# Review of a nanobody design against a Pelagibacterium SnoaL-like domain-containing protein

Target, a SnoaL-like domain-containing protein from Pelagibacterium: MKTKITLSGECGNSPKNAFAEKVAVAVLTSDAEMLTQTLTGDCVVAFPDGREARGVEAALAAIAELGAAPEALTITHAITHGRVGAVNGTLVRAGKSVGFAFFLDFKNAKADSIAAIRLYRD

Starting nanobody, numbered sequentially along the chain: QVKLQQSGGGLVQPGGSLRLSCAASESLPNVYSVGWYRQAPGNQRELVATILSSGNIFYADSVKGRFTISRDNAKNTVYLQMNNLEPGDTAVYYCNLRRYESPIELDLYWGQGTQVTVSS

Structure prediction before any mutation:
């Protein structure tokens, strides 16, 4: 059994865009290694239902509740500017395609760590 | 391509122990991480434990202190030792392997699932 993840293919000249894209994938597939390496100790993750998780351990637990095994995941766009990133795409779950978007706050302009994530989902 | 074959599992009373095994068909150059997930009826598949590429191990809060993940690289096998089992641990357990097939394609390989049932 396999989950196929298709990346945008448009991030080749921008490490910041690629980083934002990988963070979105990590959230939607519960990639604890990527998230542990990139979330700040005081990070905040906000979900479509209004819940917030503060700190890495709480964030990982709440992200795991989203589910780790979509049938497919496709990133459409990943963009960044300054200390902000945005990523959108679609995922397939139970045969239904749903859209999603992330807004990311980087700790600093280098975009090597994440201070906040806000997930929107259809 | 990559096949994950699981073994172990079964019915156990509360407080009991089980060991799950997951054998990969071969070692692959782009293996990113290995882990265990579980899914109870009506719920989403959730992370239980993973071995990070750094060598560090992550456990979900609900299993910390009771479960131990380990691997035997010579056998391409990942284990989950589950001690002090509770009814809330009842689920189908899946092993997982993450691999990049190309710079823009990441695949998650899943084992076939192993039922664990904890009941009196």
């Amino acid at each position: 059994m396999k989950t196929k993840i298709t990346l945008s293919g448009e991030c080749g000249n921008s490490p910041k865009n690629a980083f934002a894209e990988k963070v979105a994938v990590a959230v939607l597939t519960s990639d604890a290694e990527m998230l542990t390496q990139t979330l700040t100790g005081d990070c905040v993750v906000a979900f479509p239902d209004g819940r917030e998780a503060r700190g890495v351990e709480a964030a990982l637990a709440a992200i795991a509740e989203l589910g780790a095994a979509p049938e497919a995941l496709t990133i459409t766009h990943a963009i960044t500017h300054g200390r902000v990133g945005a990523v959108n795409g679609t995922l397939v779950r139970a045969g239904k395609s749903v859209g999603f978007a992330f807004f990311l706050d980087f700790k600093n302009a280098k975009a090597d760590s994440i201070a906040a994530i806000r997930l929107y989902r259809d | 391509q990559v096949k994950l074959q699981q073994s172990g599992g079964g019915l156990v009373q509360p407080g009991g122990s089980l060991r799950l095994s997951c054998a990969a068909s071969e070692s692959l150059p782009n293996v990113y991480s290995v882990g265990w997930y579980r899914q109870a009826p009506g719920n989403q598949r959730e992370l239980v434990a993973t071995i990070l590429s750094s060598g560090n191990i992550f456990y979900a809060d609900s299993v910390k202190g009771r479960f131990t993940i380990s691997r035997d690289n010579a056998k391409n096998t990942v284990y989950l030792q589950m001690n002090n089992l509770e009814p809330g641990d009842t689920a189908v357990y899946y092993c997982n392997l993450r691999r990049y097939e190309s710079p823009i394609e990441l695949d998650l390989y899943w084992g076939q699932g192993t039922q664990v049932t904890v009941s009196s």

All structures and binding outcomes here are computed predictions, and none has been measured.

Variant 1. The computed result for Leu106Trp is tighter binding to the target. In the starting design, this CDR3 residue forms a main-chain hydrogen bond with target Ile5 and rests against it. Tryptophan keeps both interactions and also reaches target Leu7, Lys22 and Val25. The larger ring probably helps by covering more of this largely nonpolar patch, although contacts elsewhere also shift, including a new salt bridge from binder Glu101 to target Lys4. This variant becomes the current lead.

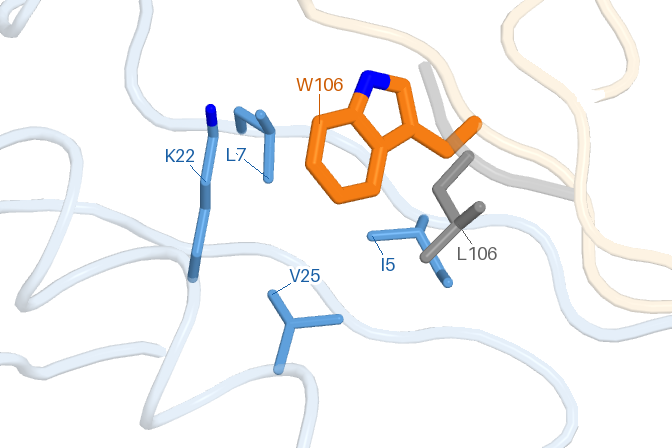
Leu106Trp beside target Ile5, Leu7, Lys22 and Val25, with the old side chain in gray, the new one in orange and target residues in blue. Dashes in these pictures mark polar contacts in a single prediction; the discussion ignores those that don't recur across predictions.

Variant 2. If Phe58Ile is built into the current lead, the target is predicted to find it a looser partner. Phe58, in CDR2, lies against target Glu33, whereas isoleucine only grazes Glu33 and Gln37. In the binder's framework, Gln44 also loses contact with target Ala64, and Leu47 with target Ala32. The broad aromatic ring may seat this face of the nanobody better than a shorter, branched side chain does. Phe58 stays.

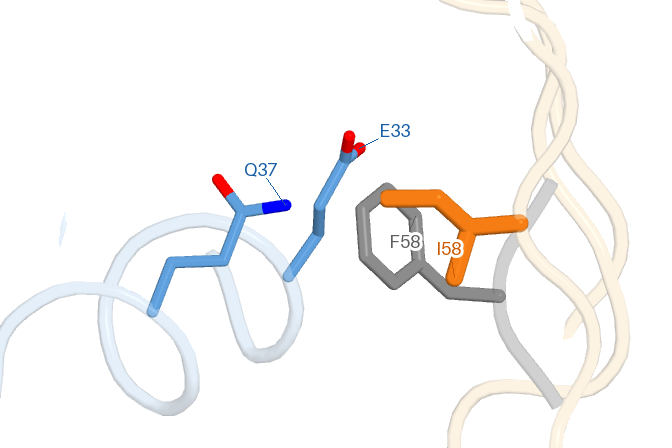
Phe58Ile with target Glu33 and Gln37.

Variant 3. Ile104Val leaves the nanobody a much weaker binder in the prediction. In the current lead, Ile104 of CDR3 pairs its backbone with that of target Leu7 and also nestles against that residue. With valine, the nanobody cannot be placed reliably on the target. Removing a methylene group may reduce nonpolar contact, but the contacts do not explain so large an effect. Ile104 is retained.

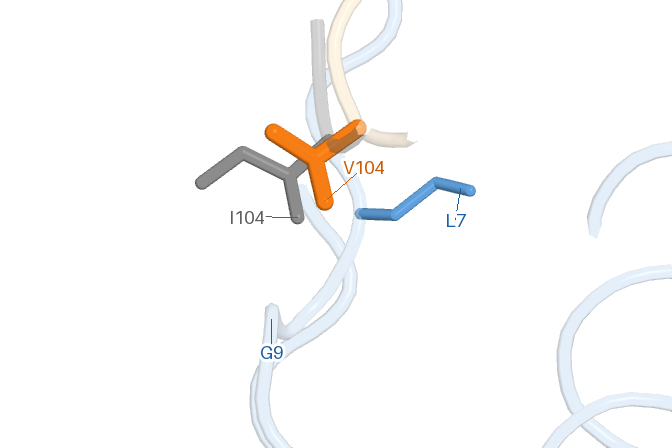
Ile104Val with target Leu7 and Gly9.

Variant 4. For Tyr109Arg, the computation gives far weaker binding than for the current lead. Tyr109, in CDR3, lies along target Lys2 and hydrogen-bonds to it, while the arginine variant has no dependable bound structure. A plausible reason is that the change removes a flat surface for the lysine's hydrocarbon chain and brings a positive charge close to another. The change is dropped.

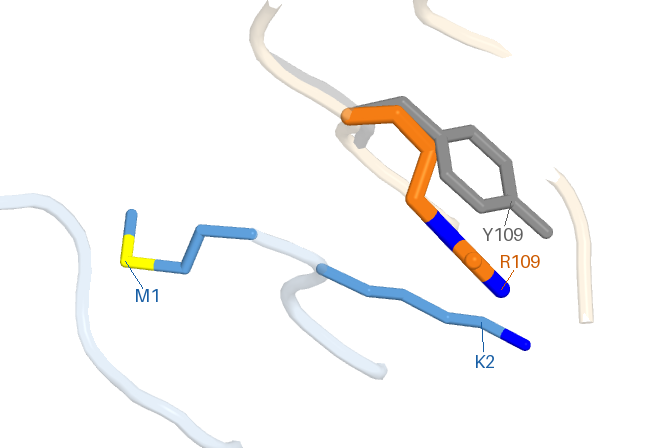
Tyr109Arg, overlaid on the earlier design's pose, with target Met1 and Lys2.

Variant 5. With Glu105Lys introduced, the nanobody is expected to be a far looser partner for the target. Glu105 in CDR3 makes only glancing contact with target Ile5, yet the lysine variant finds no convincing binding position. Charge may matter more than that contact, since this loop runs beside target Lys2 and Lys4, which could repel an added lysine. The current lead is unchanged.

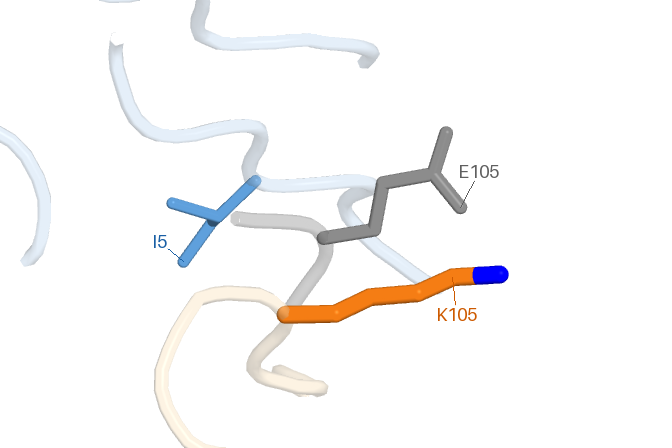
Glu105Lys with target Ile5.

Variant 6. Asp107Glu makes the nanobody a stronger predicted binder. Aspartate at this CDR3 position touches target Lys2 and forms salt bridges with both Lys2 and Lys4. Glutamate keeps the contact and the salt bridge with Lys2 but gives up the bridge to Lys4. Its extra length may allow a more relaxed pairing with Lys2, though the contacts alone do not account for the gain. The current lead now carries Leu106Trp/Asp107Glu.

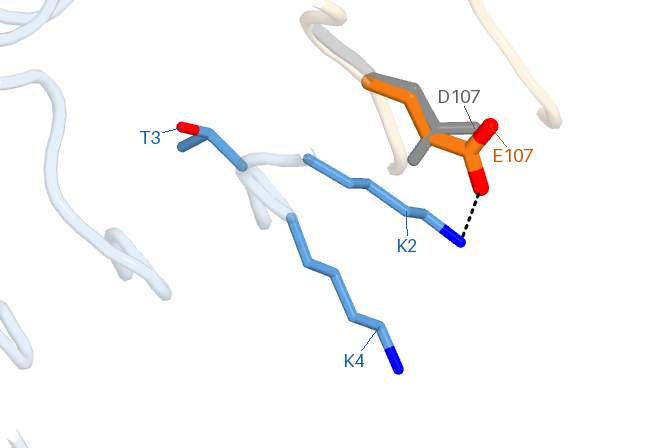
Asp107Glu with target Lys2, Thr3 and Lys4.

Variant 7. Computed binding for Tyr32Glu is much weaker than for the current lead. Tyr32, in CDR1, has no persistent contact with the target in the lead, and the variant yields no trustworthy complex, so no specific lost contact explains the result. In the starting design, however, Tyr32 hydrogen-bonds to target Asp31. A glutamate in that neighborhood might be repelled by the target's acidic Asp31 and Glu33. Tyr32 is kept.

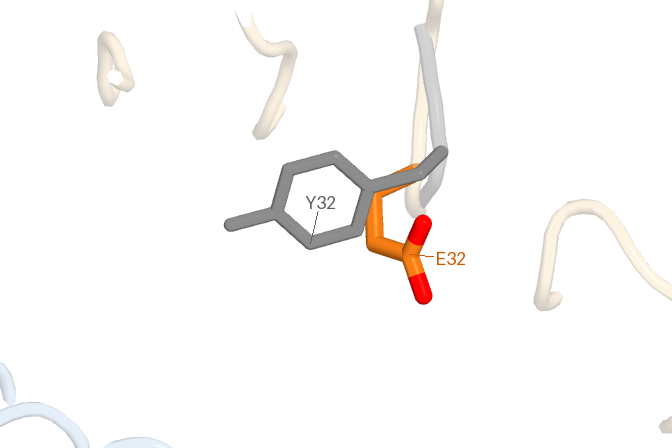
Tyr32Glu, with no target residue near enough to be drawn.

Variant 8. If Trp106Tyr is made in the current lead, the target is predicted to hold the nanobody far more loosely. Trp106 bonds to the backbone of target Ile5 and covers Ile5, Leu7, Lys22 and Val25. With tyrosine, the placement of the nanobody is too uncertain to show which contacts survive. Ring size alone is a doubtful explanation, because the starting design forms a modelled interface with the smaller leucine here. The lead keeps its tryptophan.

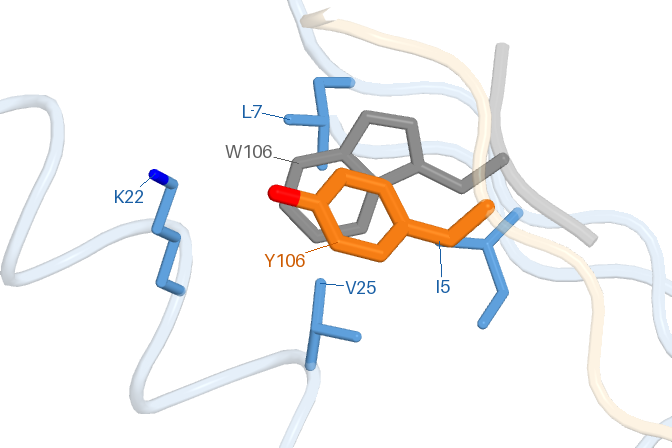
Trp106Tyr with target Ile5, Leu7, Lys22 and Val25.

Variant 9. Leu52Ile/Arg98Ala leaves a much weaker binder, as modelled. Leu52 in CDR2 has no lasting target contact in the current lead. Arg98 in CDR3 hydrogen-bonds to both the backbone and the side chain of target Thr29, and lies against Asp31 in a salt bridge. Alanine can supply none of these polar interactions, and the variant has no well-defined bound arrangement. Loss of the arginine is the likelier cause, but this variant cannot separate the two changes. Neither is carried forward.

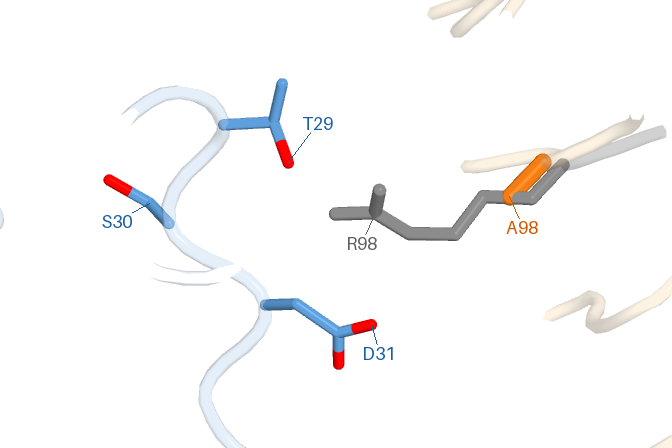
Arg98Ala, overlaid on the earlier design's pose, with target Thr29, Ser30 and Asp31.

Variant 10. The prediction for Arg98Leu is far weaker binding. Leucine retains some of the arginine's hydrocarbon bulk, but its side chain can neither hydrogen-bond to target Thr29 nor pair with the charge of Asp31. Again no reliable complex emerges. Replacing Arg98 is therefore enough by itself to cause a large predicted loss, which suggests that its charged tip is what this site needs. Arg98 stays.

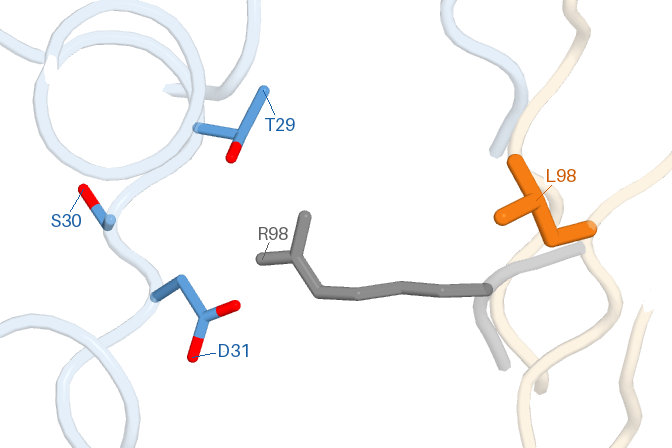
Arg98Leu with target Thr29, Ser30 and Asp31.

Variant 11. With Leu108Val in place, the target is expected to find the nanobody a tighter partner. Leu108, in CDR3, makes a main-chain hydrogen bond with target Thr3 and sits against Thr3 and Thr29. Valine preserves the hydrogen bond and the Thr29 contact while no longer pressing on Thr3. As no contact is gained, the benefit may come from shape: beta-branched residues favor the extended backbone with which CDR3 pairs to the target's strand. The current lead becomes Leu106Trp/Asp107Glu/Leu108Val.

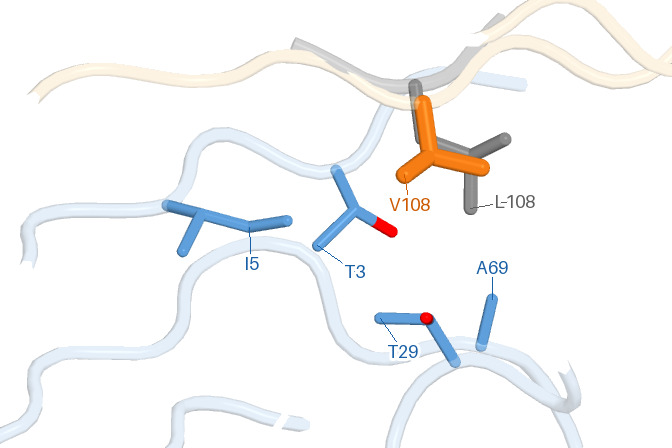
Leu108Val with target Thr3, Ile5, Thr29 and Ala69.

Variant 12. Ile57Thr/Trp106Tyr leaves the nanobody a weaker predicted binder than the current lead. Position 57, in CDR2, makes no consistent target contact as either isoleucine or threonine. Tyr106 keeps the backbone bond to target Ile5 and still meets Ile5 and Val25, but it lacks the tryptophan's reach to Leu7 and Lys22. Binder Ile104 also stops resting against target Leu7. The reduced coverage could explain the loss, but so could an indirect effect of Thr57. The pair is not adopted.

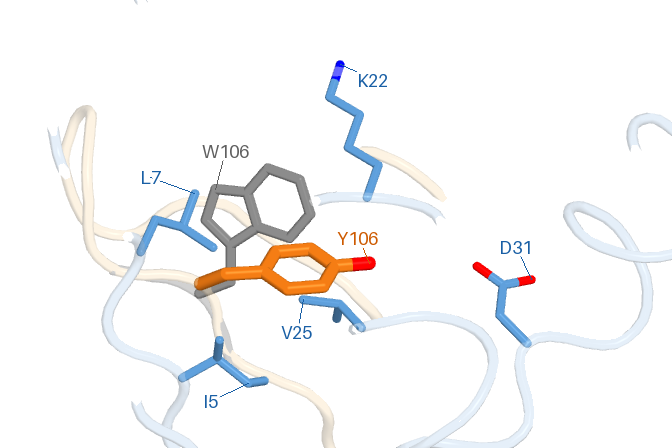
Trp106Tyr, in the variant that also carries Ile57Thr, with target Ile5, Leu7, Lys22, Val25 and Asp31.

Variant 13. For Trp106Tyr alone, computed binding is about the same as for the current lead. The contacts with target Leu7 and Lys22 are lost just as in variant 12, so they appear dispensable here, and that earlier decline points to Ile57Thr, for reasons the contacts do not reveal. The result also contrasts with variant 8, which differs only in having Leu108. Val108 may steady the strand pairing enough for either aromatic residue to serve at position 106. With no clear gain, the current lead stands.

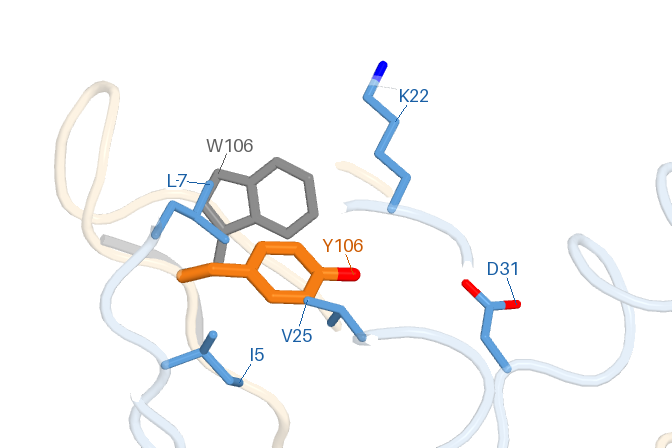
Trp106Tyr with target Ile5, Leu7, Lys22, Val25 and Asp31.

Variant 14. If Glu105Ile/Trp106Tyr is engineered into the current lead, the target is predicted to gain a tighter partner. Where Glu105 only brushes target Ile5, isoleucine settles against Lys4 and Thr6. Tyr106 again contacts target Ile5 and Val25, binder Ile104 again loses its packing against target Leu7, and binder Leu52 now meets target Glu33. Since Trp106Tyr alone is about neutral in this background, the gain is attributable to Glu105Ile, at least alongside tyrosine. Isoleucine probably suits both the extended backbone and the nonpolar parts of Lys4 and Thr6. Read with variant 5, this suggests that position 105 needs no negative charge, even though it tolerates lysine poorly. Both changes enter the current lead.

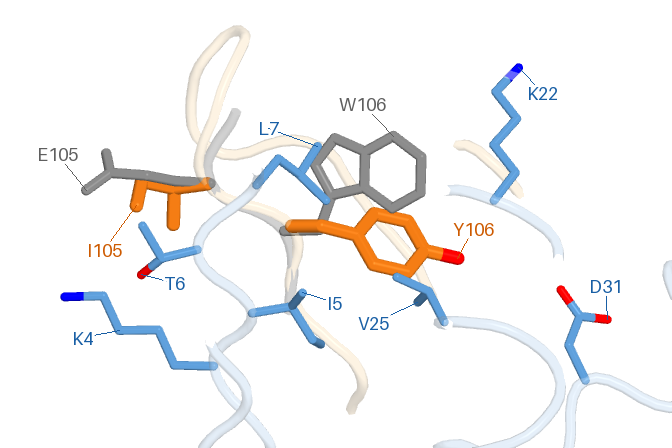
Glu105Ile/Trp106Tyr with target Lys4, Ile5, Thr6, Leu7, Lys22, Val25 and Asp31.

Variant 15. Phe58Gln/Arg98Leu makes the nanobody a far weaker binder in the model. Phe58 loses its contact with target Glu33, Arg98 loses its bonds to Thr29 and Asp31, and neither replacement engages the target consistently. The nanobody shifts position: its Tyr37 lets go of target Ser30 and Ala32, while its Gln44 moves onto Ala32, Glu101 pairs with target Lys4, and Ile104 meets target Gly9. These new contacts evidently do not compensate. Arg98Leu is damaging by itself in variant 10 and could explain much of the loss, while the share due to Phe58Gln is unknown. Neither change is kept.

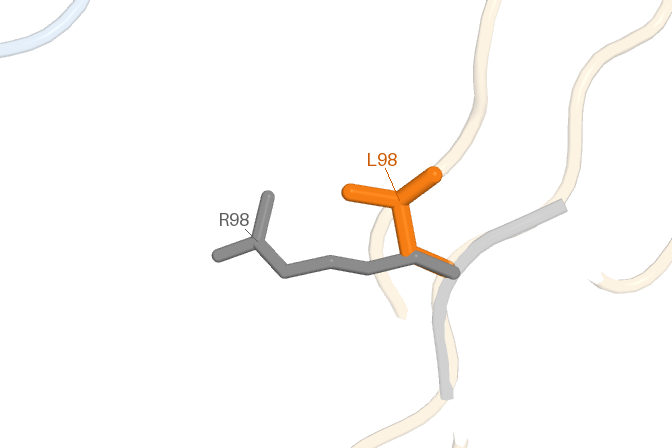
Arg98Leu, with the old binder overlaid on the new pose and no target residue near enough to be drawn.

The best design overall is variant 14, which is predicted to bind far more tightly than the starting nanobody and has a confidently modelled interface. It differs from the start by Glu105Ile/Leu106Tyr/Asp107Glu/Leu108Val, all in CDR3.

Final sequence: QVKLQQSGGGLVQPGGSLRLSCAASESLPNVYSVGWYRQAPGNQRELVATILSSGNIFYADSVKGRFTISRDNAKNTVYLQMNNLEPGDTAVYYCNLRRYESPIIYEVYWGQGTQVTVSS

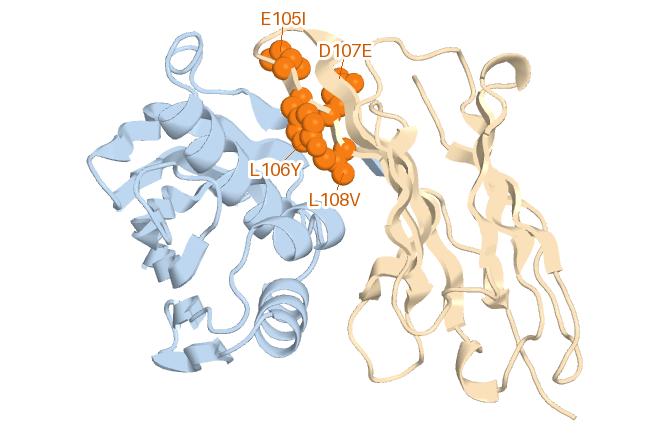
The whole final complex, with the target in pale blue, the binder in pale orange and the side chains that differ from the start as orange spheres.

The predictions favor a binder that lays an extended strand along the target's N-terminal strand, with main-chain hydrogen bonds from binder positions 104, 106, 108 and 110 to target Leu7, Ile5, Thr3 and Met1, respectively. Along this stretch they favor isoleucine at 104 and 105, valine at 108, and an aromatic ring at 106 over target Ile5 and Val25. Tryptophan serves there with either leucine or valine at 108, whereas tyrosine serves only with valine. Among the residues tried, target Lys2 is best met by glutamate at 107 and tyrosine at 109.

Away from the strand, the predictions favor arginine at binder position 98 to engage target Thr29 and Asp31, and phenylalanine at 58 against target Glu33. In the final model, binder Tyr37, Leu47, Thr50 and Leu52 also gather around target Ser30, Ala32 and Glu33, and binder Gln44 reaches target Ala64 and Glu65, although none of these positions is tested alone. The predictions argue against replacing Arg98, putting positive charge at 105 or 109 near the target's lysines, and shortening Ile104. They also disfavor glutamate at 32 and threonine at 57, so a binder position with no stable target contact should not be assumed free to change.